# Fitting a minibinder to a helix and strand surface of a plant dioxygenase

An exposed β-strand beside a hydrophobic helix poses a double chemical problem: a partner must satisfy polar backbone groups while covering nonpolar side chains. The site studied here belonged to a putative oxoglutarate/iron-dependent dioxygenase (isopenicillin N synthase) from Rosoideae.

Target sequence, possibly a single domain: MIRHLFSLPVQIKQKNMNPKPYHGYFGQYASIPLFESFGLEDASNYDSLRNFTELMWPNDYRIHMIKQLDELKDMIELMILDSYGLAEKLNSIMVCKTLLQIMKYSSPPSGEYMQGIHAHNDKVLSTIICDDQVSGLEFQTKDGQWIKFSLSPNSFVFIVGDPLLAWSNGRMHPVNHRVKMCGENERYSLGIRSICSSSRRYHHQGTKRVGR

Starting 72-residue minibinder: MKISKEFVKALEEFGPIIIHPNDDQIKFILPPPDLSSSDDKVTEIDIYLTKDKITIEEYNKNGLIKKEIIKL

The two are predicted to dock like this:
Amino acid sequence: MIRHLFSLPVQIKQKNMNPKPYHGYFGQYASIPLFESFGLEDASNYDSLRNFTELMWPNDYRIHMIKQLDELKDMIELMILDSYGLAEKLNSIMVCKTLLQIMKYSSPPSGEYMQGIHAHNDKVLSTIICDDQVSGLEFQTKDGQWIKFSLSPNSFVFIVGDPLLAWSNGRMHPVNHRVKMCGENERYSLGIRSICSSSRRYHHQGTKRVGR
Amino acid sequence: MKISKEFVKALEEFGPIIIHPNDDQIKFILPPPDLSSSDDKVTEIDIYLTKDKITIEEYNKNGLIKKEIIKL
């Protein structure tokens, strides 16, 4: 269970420390004191994912679910990009990796509402999220209303990020979302995210735009 | 894989998509974009993906109003 992972001794949690970006334990930030997470960059690499999941969830076989969700995320992204006529063009200039992030939100002091994480849009290309059915996730509608969002067991939510807004020429909607904690229950969630960056070899395009 | 224009349009309108995988299909549920869009407009789109087809069901407040099947 994810709760057991965060209860491990510091030395065990520190085994996830790595000089690579997006690796390792994050926690105890003053602006979001309820939040901590473990990150594994390049989670599409089977050996890295297996080693991480076996360390954190022995005999749980969670690796199969994570792989299937990552494949689904990639399929949805391709469907979106293909609909805009961008799939081949952007694949030639973008490099994408999968980040697995496991998140814990501690319960606030009794009777208080407290920020788990501030309202934001995702900066990654896309994310699939699942949780433990403890409330806290909220989405903002286009007209500014906040909706409390609950997932059924074995359900997930797909969220687009800012790069898809940019690539769709403003048509995609990266939903603004937050986590607000209340009550005695801590919340656990898992995010499977696409992190994309441009190729470093392509440093000059000449003077013309696409379509000339 | 061919893409459904209705699927992408729903993403543009709603943002988040709920995913329900099971043994032989994946169901996607697209929630309404706001609380006030309750007239005869679409209130929910359900998309079922299997190995060989995509089924799209559109609902308003009175129930199912459109069903489309796309062979893969």
């Amino acid at each position: 269970m994810i709760r057991h992972l965060f209860s491990l001794p510091v030395q065990i949690k520190q085994k996830n420390m790595n000089p690579k970006p997006y690796h390792g334990y994050f926690g105890q930030y003053a602006s979001i004191p309820l939040f901590e997470s473990f990150g594994l960059e390049d989670a599409s690499n089977y050996d890295s994912l297996r080693n991480f999941t076996e360390l954190m969830w022995p005999n749980d076989y969670r690796i199969h679910m994570i792989k299937q969700l990552d494949e689904l995320k990639d399929m949805i992204e391709l469907m979106i990009l293909d609909s805009y006529g961008l799939a081949e063009k952007l694949n030639s200039i973008m490099v994408c990796k999968t980040l697995l992030q496991i998140m814990k939100y501690s319960s606030p002091p009794s009777g208080e509402y407290m920020q788990g994480i501030h309202a934001h849009n995702d900066k990654v290309l896309s994310t699939i999220i699942c949780d433990d059915q403890v409330s806290g996730l909220e989405f903002q509608t286009k007209d500014g209303q906040w909706i409390k969002f609950s997932l059924s067991p074995n359900s997930f939510v797909f969220i687009v990020g800012d790069p898809l807004l940019a690539w769709s020429n403003g048509r995609m909607h990266p939903v603004n979302h937050r986590v607000k904690m209340c009550g005695e229950n801590e919340r656990y969630s898992l995010g499977i995210r696409s992190i994309c960056s441009s190729s470093r070899r392509y440093h000059h395009q000449g003077t013309k735009r696409v379509g000339r | 894989m061919k893409i459904s224009k209705e699927f992408v349009k729903a993403l543009e309108e709603f943002g988040p998509i709920i995913i329900h995988p099971n043994d032989d299909q994946i169901k996607f549920i697209l929630p309404p974009p706001d609380l006030s869009s309750s007239d005869d407009k679409v209130t929910e789109i359900d998309i079922y993906l299997t190995k060989d087809k995509i089924t799209i069901e559109e609902y308003n407040k009175n129930g199912l109003i459109k069903k489309e099947i796309i062979k893969l």

The binder set its first helix against the target helix and paired its first strand with target F156 and F158. Each step mutated the baseline, the best binder so far. All structures and binding changes came from prediction, with no laboratory measurement.

## 1. F7L/L11F/P33L

In the binder helix, F7 touched target I76 and M79, and L11 touched target I80, F158 and M172; loop residue P33 had no stable partner. The predicted effect was positive, and the mutations were kept. F11 added target I76, V160 and a backbone hydrogen bond to H173, while L7 and L33 only grazed the target. The larger ring plausibly filled the hollow between helix and sheet, although it was not tested alone.

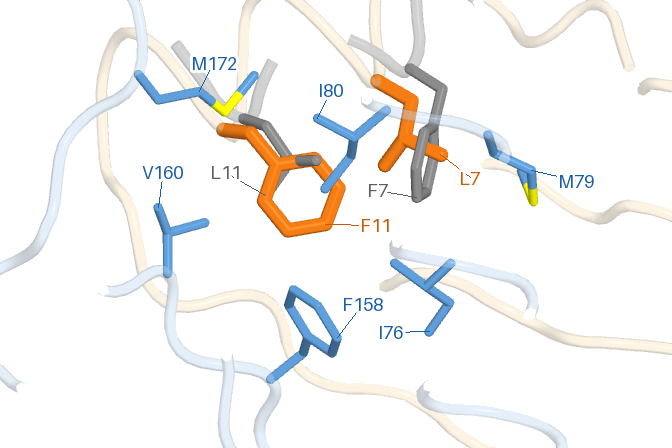
L11F and F7L near target I76, M79, I80, F158, V160 and M172, with old side chains gray, new ones orange and target residues blue. Dashes in these pictures mark polar contacts in a single prediction; some don't hold up in repeat predictions, and the text doesn't count them.

## 2. F14Y/P16L

F14, ending the helix, hydrogen-bonded through its backbone to target H173, and strand residue P16 lay against target F139 and V175. Predicted affinity was higher, giving a new baseline. L16 also reached target V157, Y14 made only glancing contact, and binder G15 gained a backbone bond to target V160. Removing proline may have eased strand pairing.

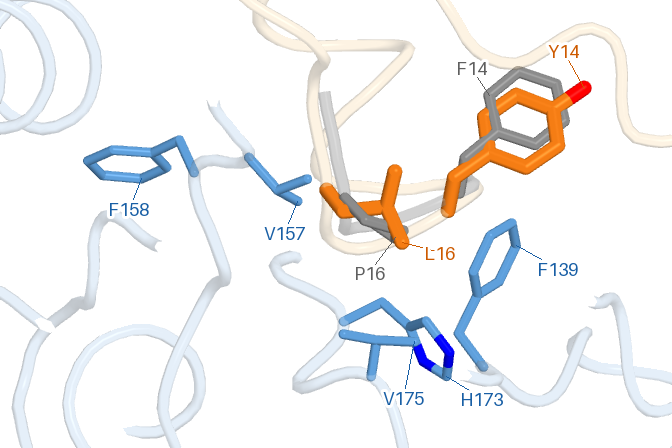
P16L and F14Y beside target F139, V157, H173 and V175.

## 3. P21I

Further along the strand, P21 rested on target F156. The modelled interaction got stronger, and isoleucine was retained. I21 kept that contact and added a backbone hydrogen bond to target N154. Unlike proline, isoleucine has an amide hydrogen, which probably let the pairing extend.

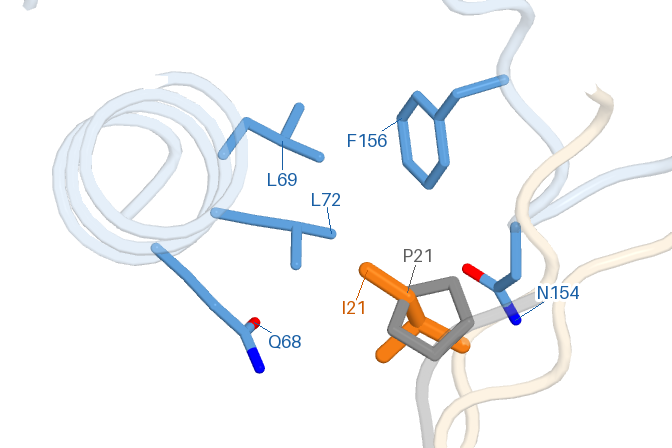
P21I with target Q68, L69, L72, N154 and F156.

## 4. I3L/E6Y/H20Q/L30I

Strand residue H20 hydrogen-bonded to target N154 and S155; I3, E6 and L30 lacked lasting contacts. By the model, this variant was more likely to bind, and it became the baseline. Q20 kept the S155 bond, binder L3 and S4 settled against target M79, and Y6 and I30 remained uninvolved. Covering the methionine may have contributed.

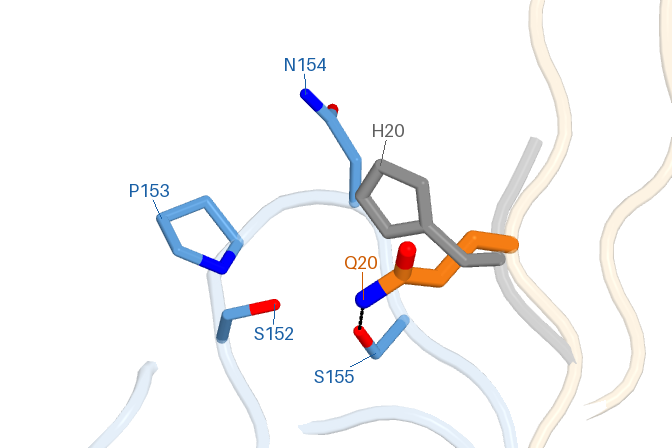
H20Q beside target S152, P153, N154 and S155.

## 5. L3S/E12Q/G15P/L16Y

L3 covered target M79, helix residue E12 hydrogen-bonded to target Y84 and K142, G15 paired with target V160, and L16 lay against target F139, F149 and V175. Predicted affinity was much lower, so the baseline stood. S3 left M79, and Q12 and P15 lost their predecessors' hydrogen bonds, although Y16 stayed packed. Proline just before the strand was a plausible, unisolated cause.

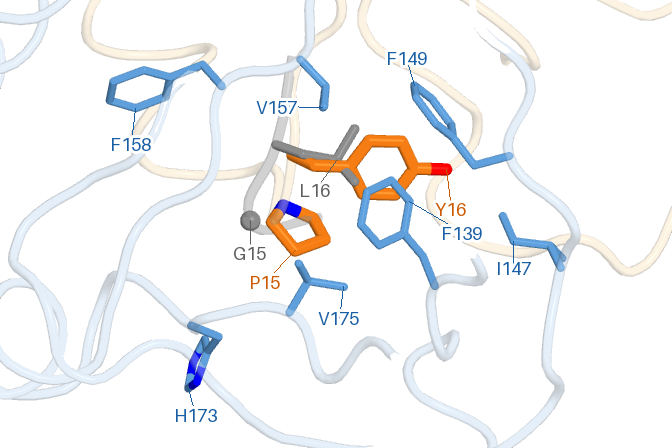
L16Y and G15P among target F139, F149, V157 and V175.

## 6. P31Q/T43N/I54L

Neither loop residue P31 nor strand residues T43 and I54 consistently touched the target. The mutations were expected to help and were carried forward. Their side chains stayed off the interface, but binder E12, F28 and L33 gained packing on target M172, L72 and F139, respectively. Any benefit was presumably indirect.

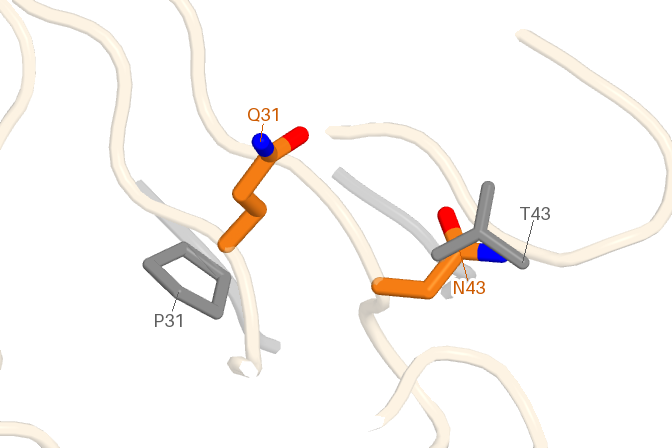
P31Q and T43N, with no target residue near enough to draw.

## 7. F11L/E12D/Y14R/I19K

F11 occupied the hollow around target F158, E12 bonded to target Y84, Y14 brushed target H173, and strand residue I19 covered target L72. The predicted effect was strongly negative, and the variant was dropped. The model could not place this binder reliably, leaving no contacts to interpret. A smaller residue 11 and a charge facing L72 may both have been costly.

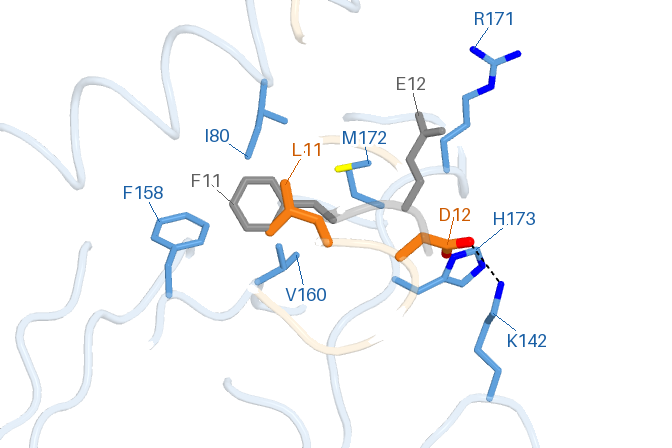
F11L and E12D with target I80, K142, F158, R171 and M172.

## 8. V8F/E12M/I17L/L33K

Helix residue V8 touched target I80 and M172, E12 bonded to target Y84, I17 paired with target F158, and L33 met target F139 and T141. The modelled interaction got weaker, and nothing was retained. F8 reached more of the target helix, but M12 lost the Y84 bond, L17 kept only backbone pairing, and K33 disengaged. These losses apparently outweighed the added packing.

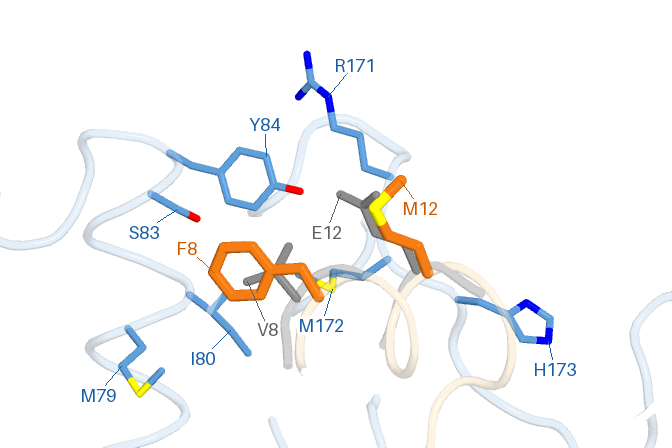
E12M and V8F near target M79, I80, S83, Y84 and R171.

## 9. L7R/E13Q/I19V/D34N

L7 and E13 skimmed the target from the helix, while I19 touched target L72 and loop residue D34 touched target I147. The set was expected to hurt and was discarded. V19 preserved its contacts and N34 moved to target K142. R7 met target S83, while binder S4, V8 and F11 each lost a contact on the target helix. Arginine may have unsettled this largely nonpolar face.

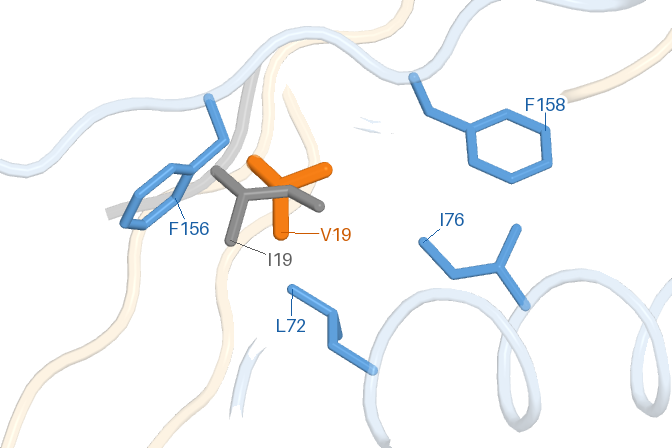
I19V beside target L72, I76, F156 and F158.

## 10. F11P/G15T/I19Q/D34H

F11 filled the hollow, G15 and I19 paired with target V160 and F156, and D34 touched target I147. By the model, binding was far less likely, and the baseline held. The binder shifted: P11 lost contact, T15 and Q19 lost backbone pairing, and Q19 and H34 bonded instead to target S155 and T141. Proline probably both emptied the hollow and distorted the helix.

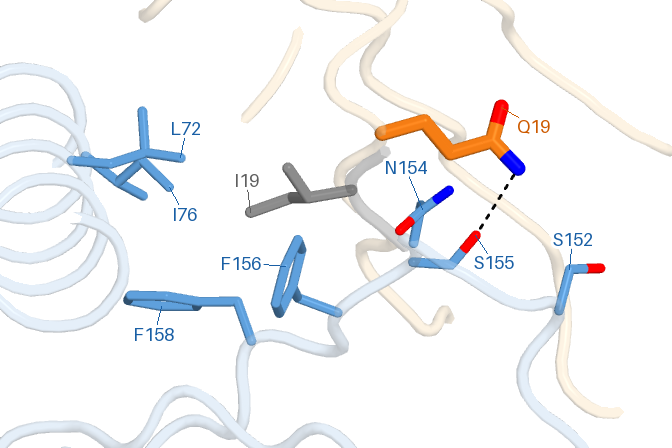
I19Q with target L72, S155, F156 and F158.

## 11. A10G/N22K

A10 in the helix and N22 in the first strand had no persistent target partners. Predicted affinity was essentially unchanged, and the mutations were not adopted. Neither replacement engaged the target. Binder G15 lost its bond to target V160, and packing on target F158 passed from binder I17 to I19, suggesting some tolerance in these contacts.

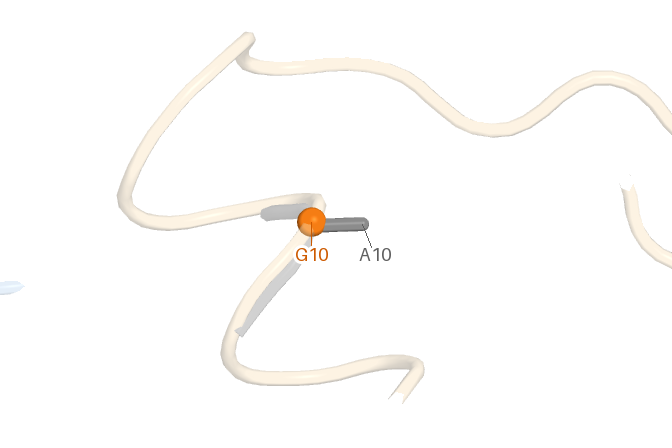
A10G, with no target residue within drawing range.

## 12. L3W/E12Y/I17F

L3 lay on target M79, E12 bonded to target Y84 and K142, and I17 rested on target F158. The modelled interaction became much weaker, so the set was rejected. W3 and F17 kept their partners, but Y12 only leaned on target R171, and binder V8 and F11 lost target I80 and I76, respectively. Lost hydrogen bonds and aromatic crowding were both possible causes.

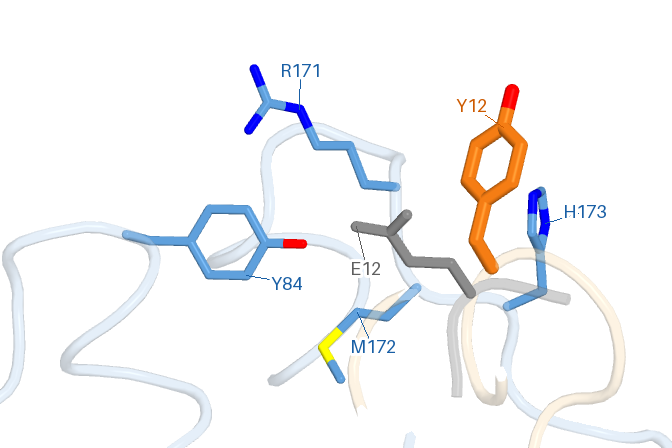
E12Y near target Y84, R171, M172 and H173.

## 13. E12K/I17Y

E12 sat against target R171 while bonding to target Y84 and K142; I17 paired with target F158. These mutations were expected to hurt greatly and were not kept. Y17 maintained the pairing, but K12 lost the hydrogen bonds, and binder I26 and F28 left target L72. Lysine may have been repelled by the basic surroundings, though tyrosine's bulk could also have mattered.

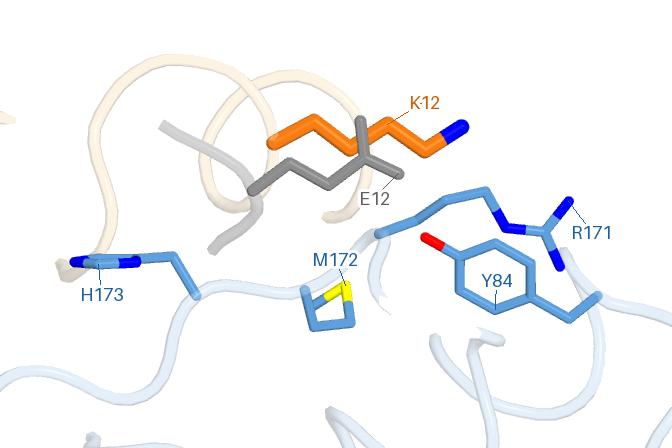
E12K near target Y84, R171, M172 and H173.

## 14. L7F/E12Q/I19M/D34N

L7 grazed target I76 and M79, E12 bonded to target Y84 and K142, and I19 and D34 touched target L72 and I147. The predicted effect was roughly neutral, leaving the baseline in place. F7 and M19 packed more extensively, and N34 bonded to target Q145. Unlike in step 5, Q12 preserved the hydrogen bonds, suggesting that these mattered more than negative charge.

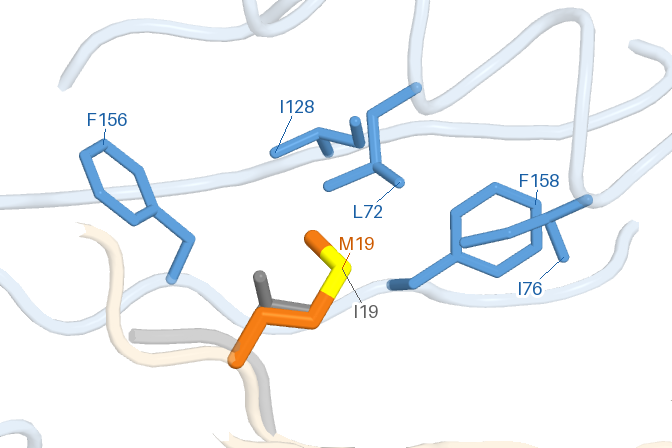
I19M among target L72, I76, I128, F156 and F158.

## 15. L3V/L7Y/E13N

L3 covered target M79, which L7 only brushed, and E13 lightly touched target K142 and H173. Predicted affinity was lower, and the variant was set aside. Y7 met M79 as V3 withdrew, while binder E12 and G15 lost backbone bonds to target K142 and V160. The helix may have seated less well.

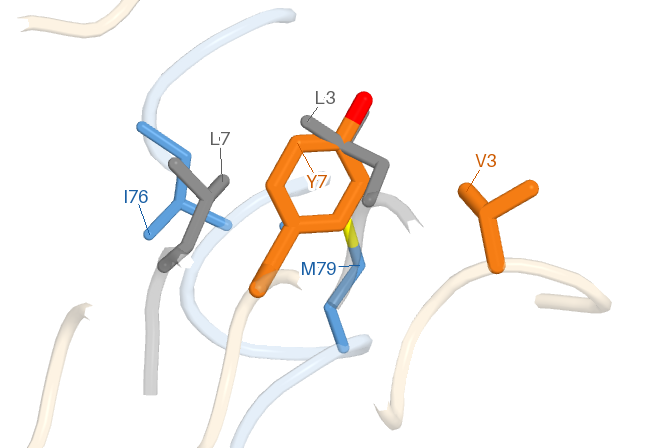
L7Y and L3V beside target I76 and M79.

## What the predictions favored

The best design was the baseline from step 6, combining the mutations of steps 1–4 and 6. Its predicted affinity was far higher than that of the starting binder.

Final sequence: MKLSKYLVKAFEEYGLIIIQINDDQIKFIIQPLDLSSSDDKVNEIDIYLTKDKLTIEEYNKNGLIKKEIIKL

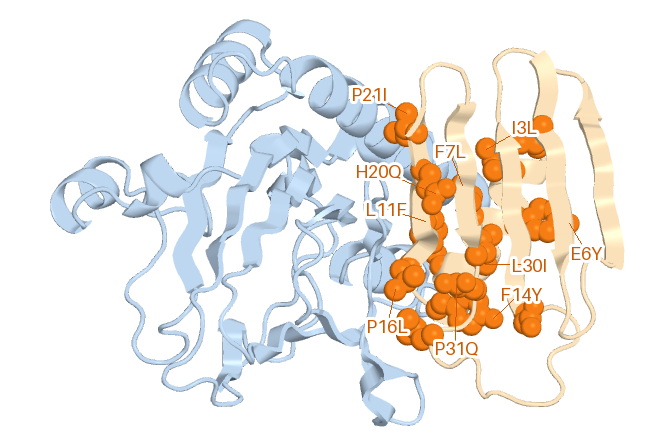
The final complex, with the target pale blue, the binder pale orange and side chains differing from the start as orange spheres.

Only P21I was tested alone, so most preferences remained inferences. On the binder helix, the predictions favored phenylalanine at 11 among target I76, I80, F158, V160 and M172, supported by aliphatic L3 and V8. Position 12 suited glutamate, or sometimes glutamine, hydrogen-bonded to target Y84.

Along the binder strand, they favored backbone pairing from target V160 to N154, with glycine at 15, nonpolar side chains at 16–19 and 21, and a polar residue at 20 facing target S155. Binder I26 and F28 added cover for target L72, as L33 did for target F139. The features to avoid, by the model, were proline at 11 or 15 or within the pairing strand, polar or charged residues at 19, aromatic residues at 17, and replacements at 12 that gave up the Y84 bond.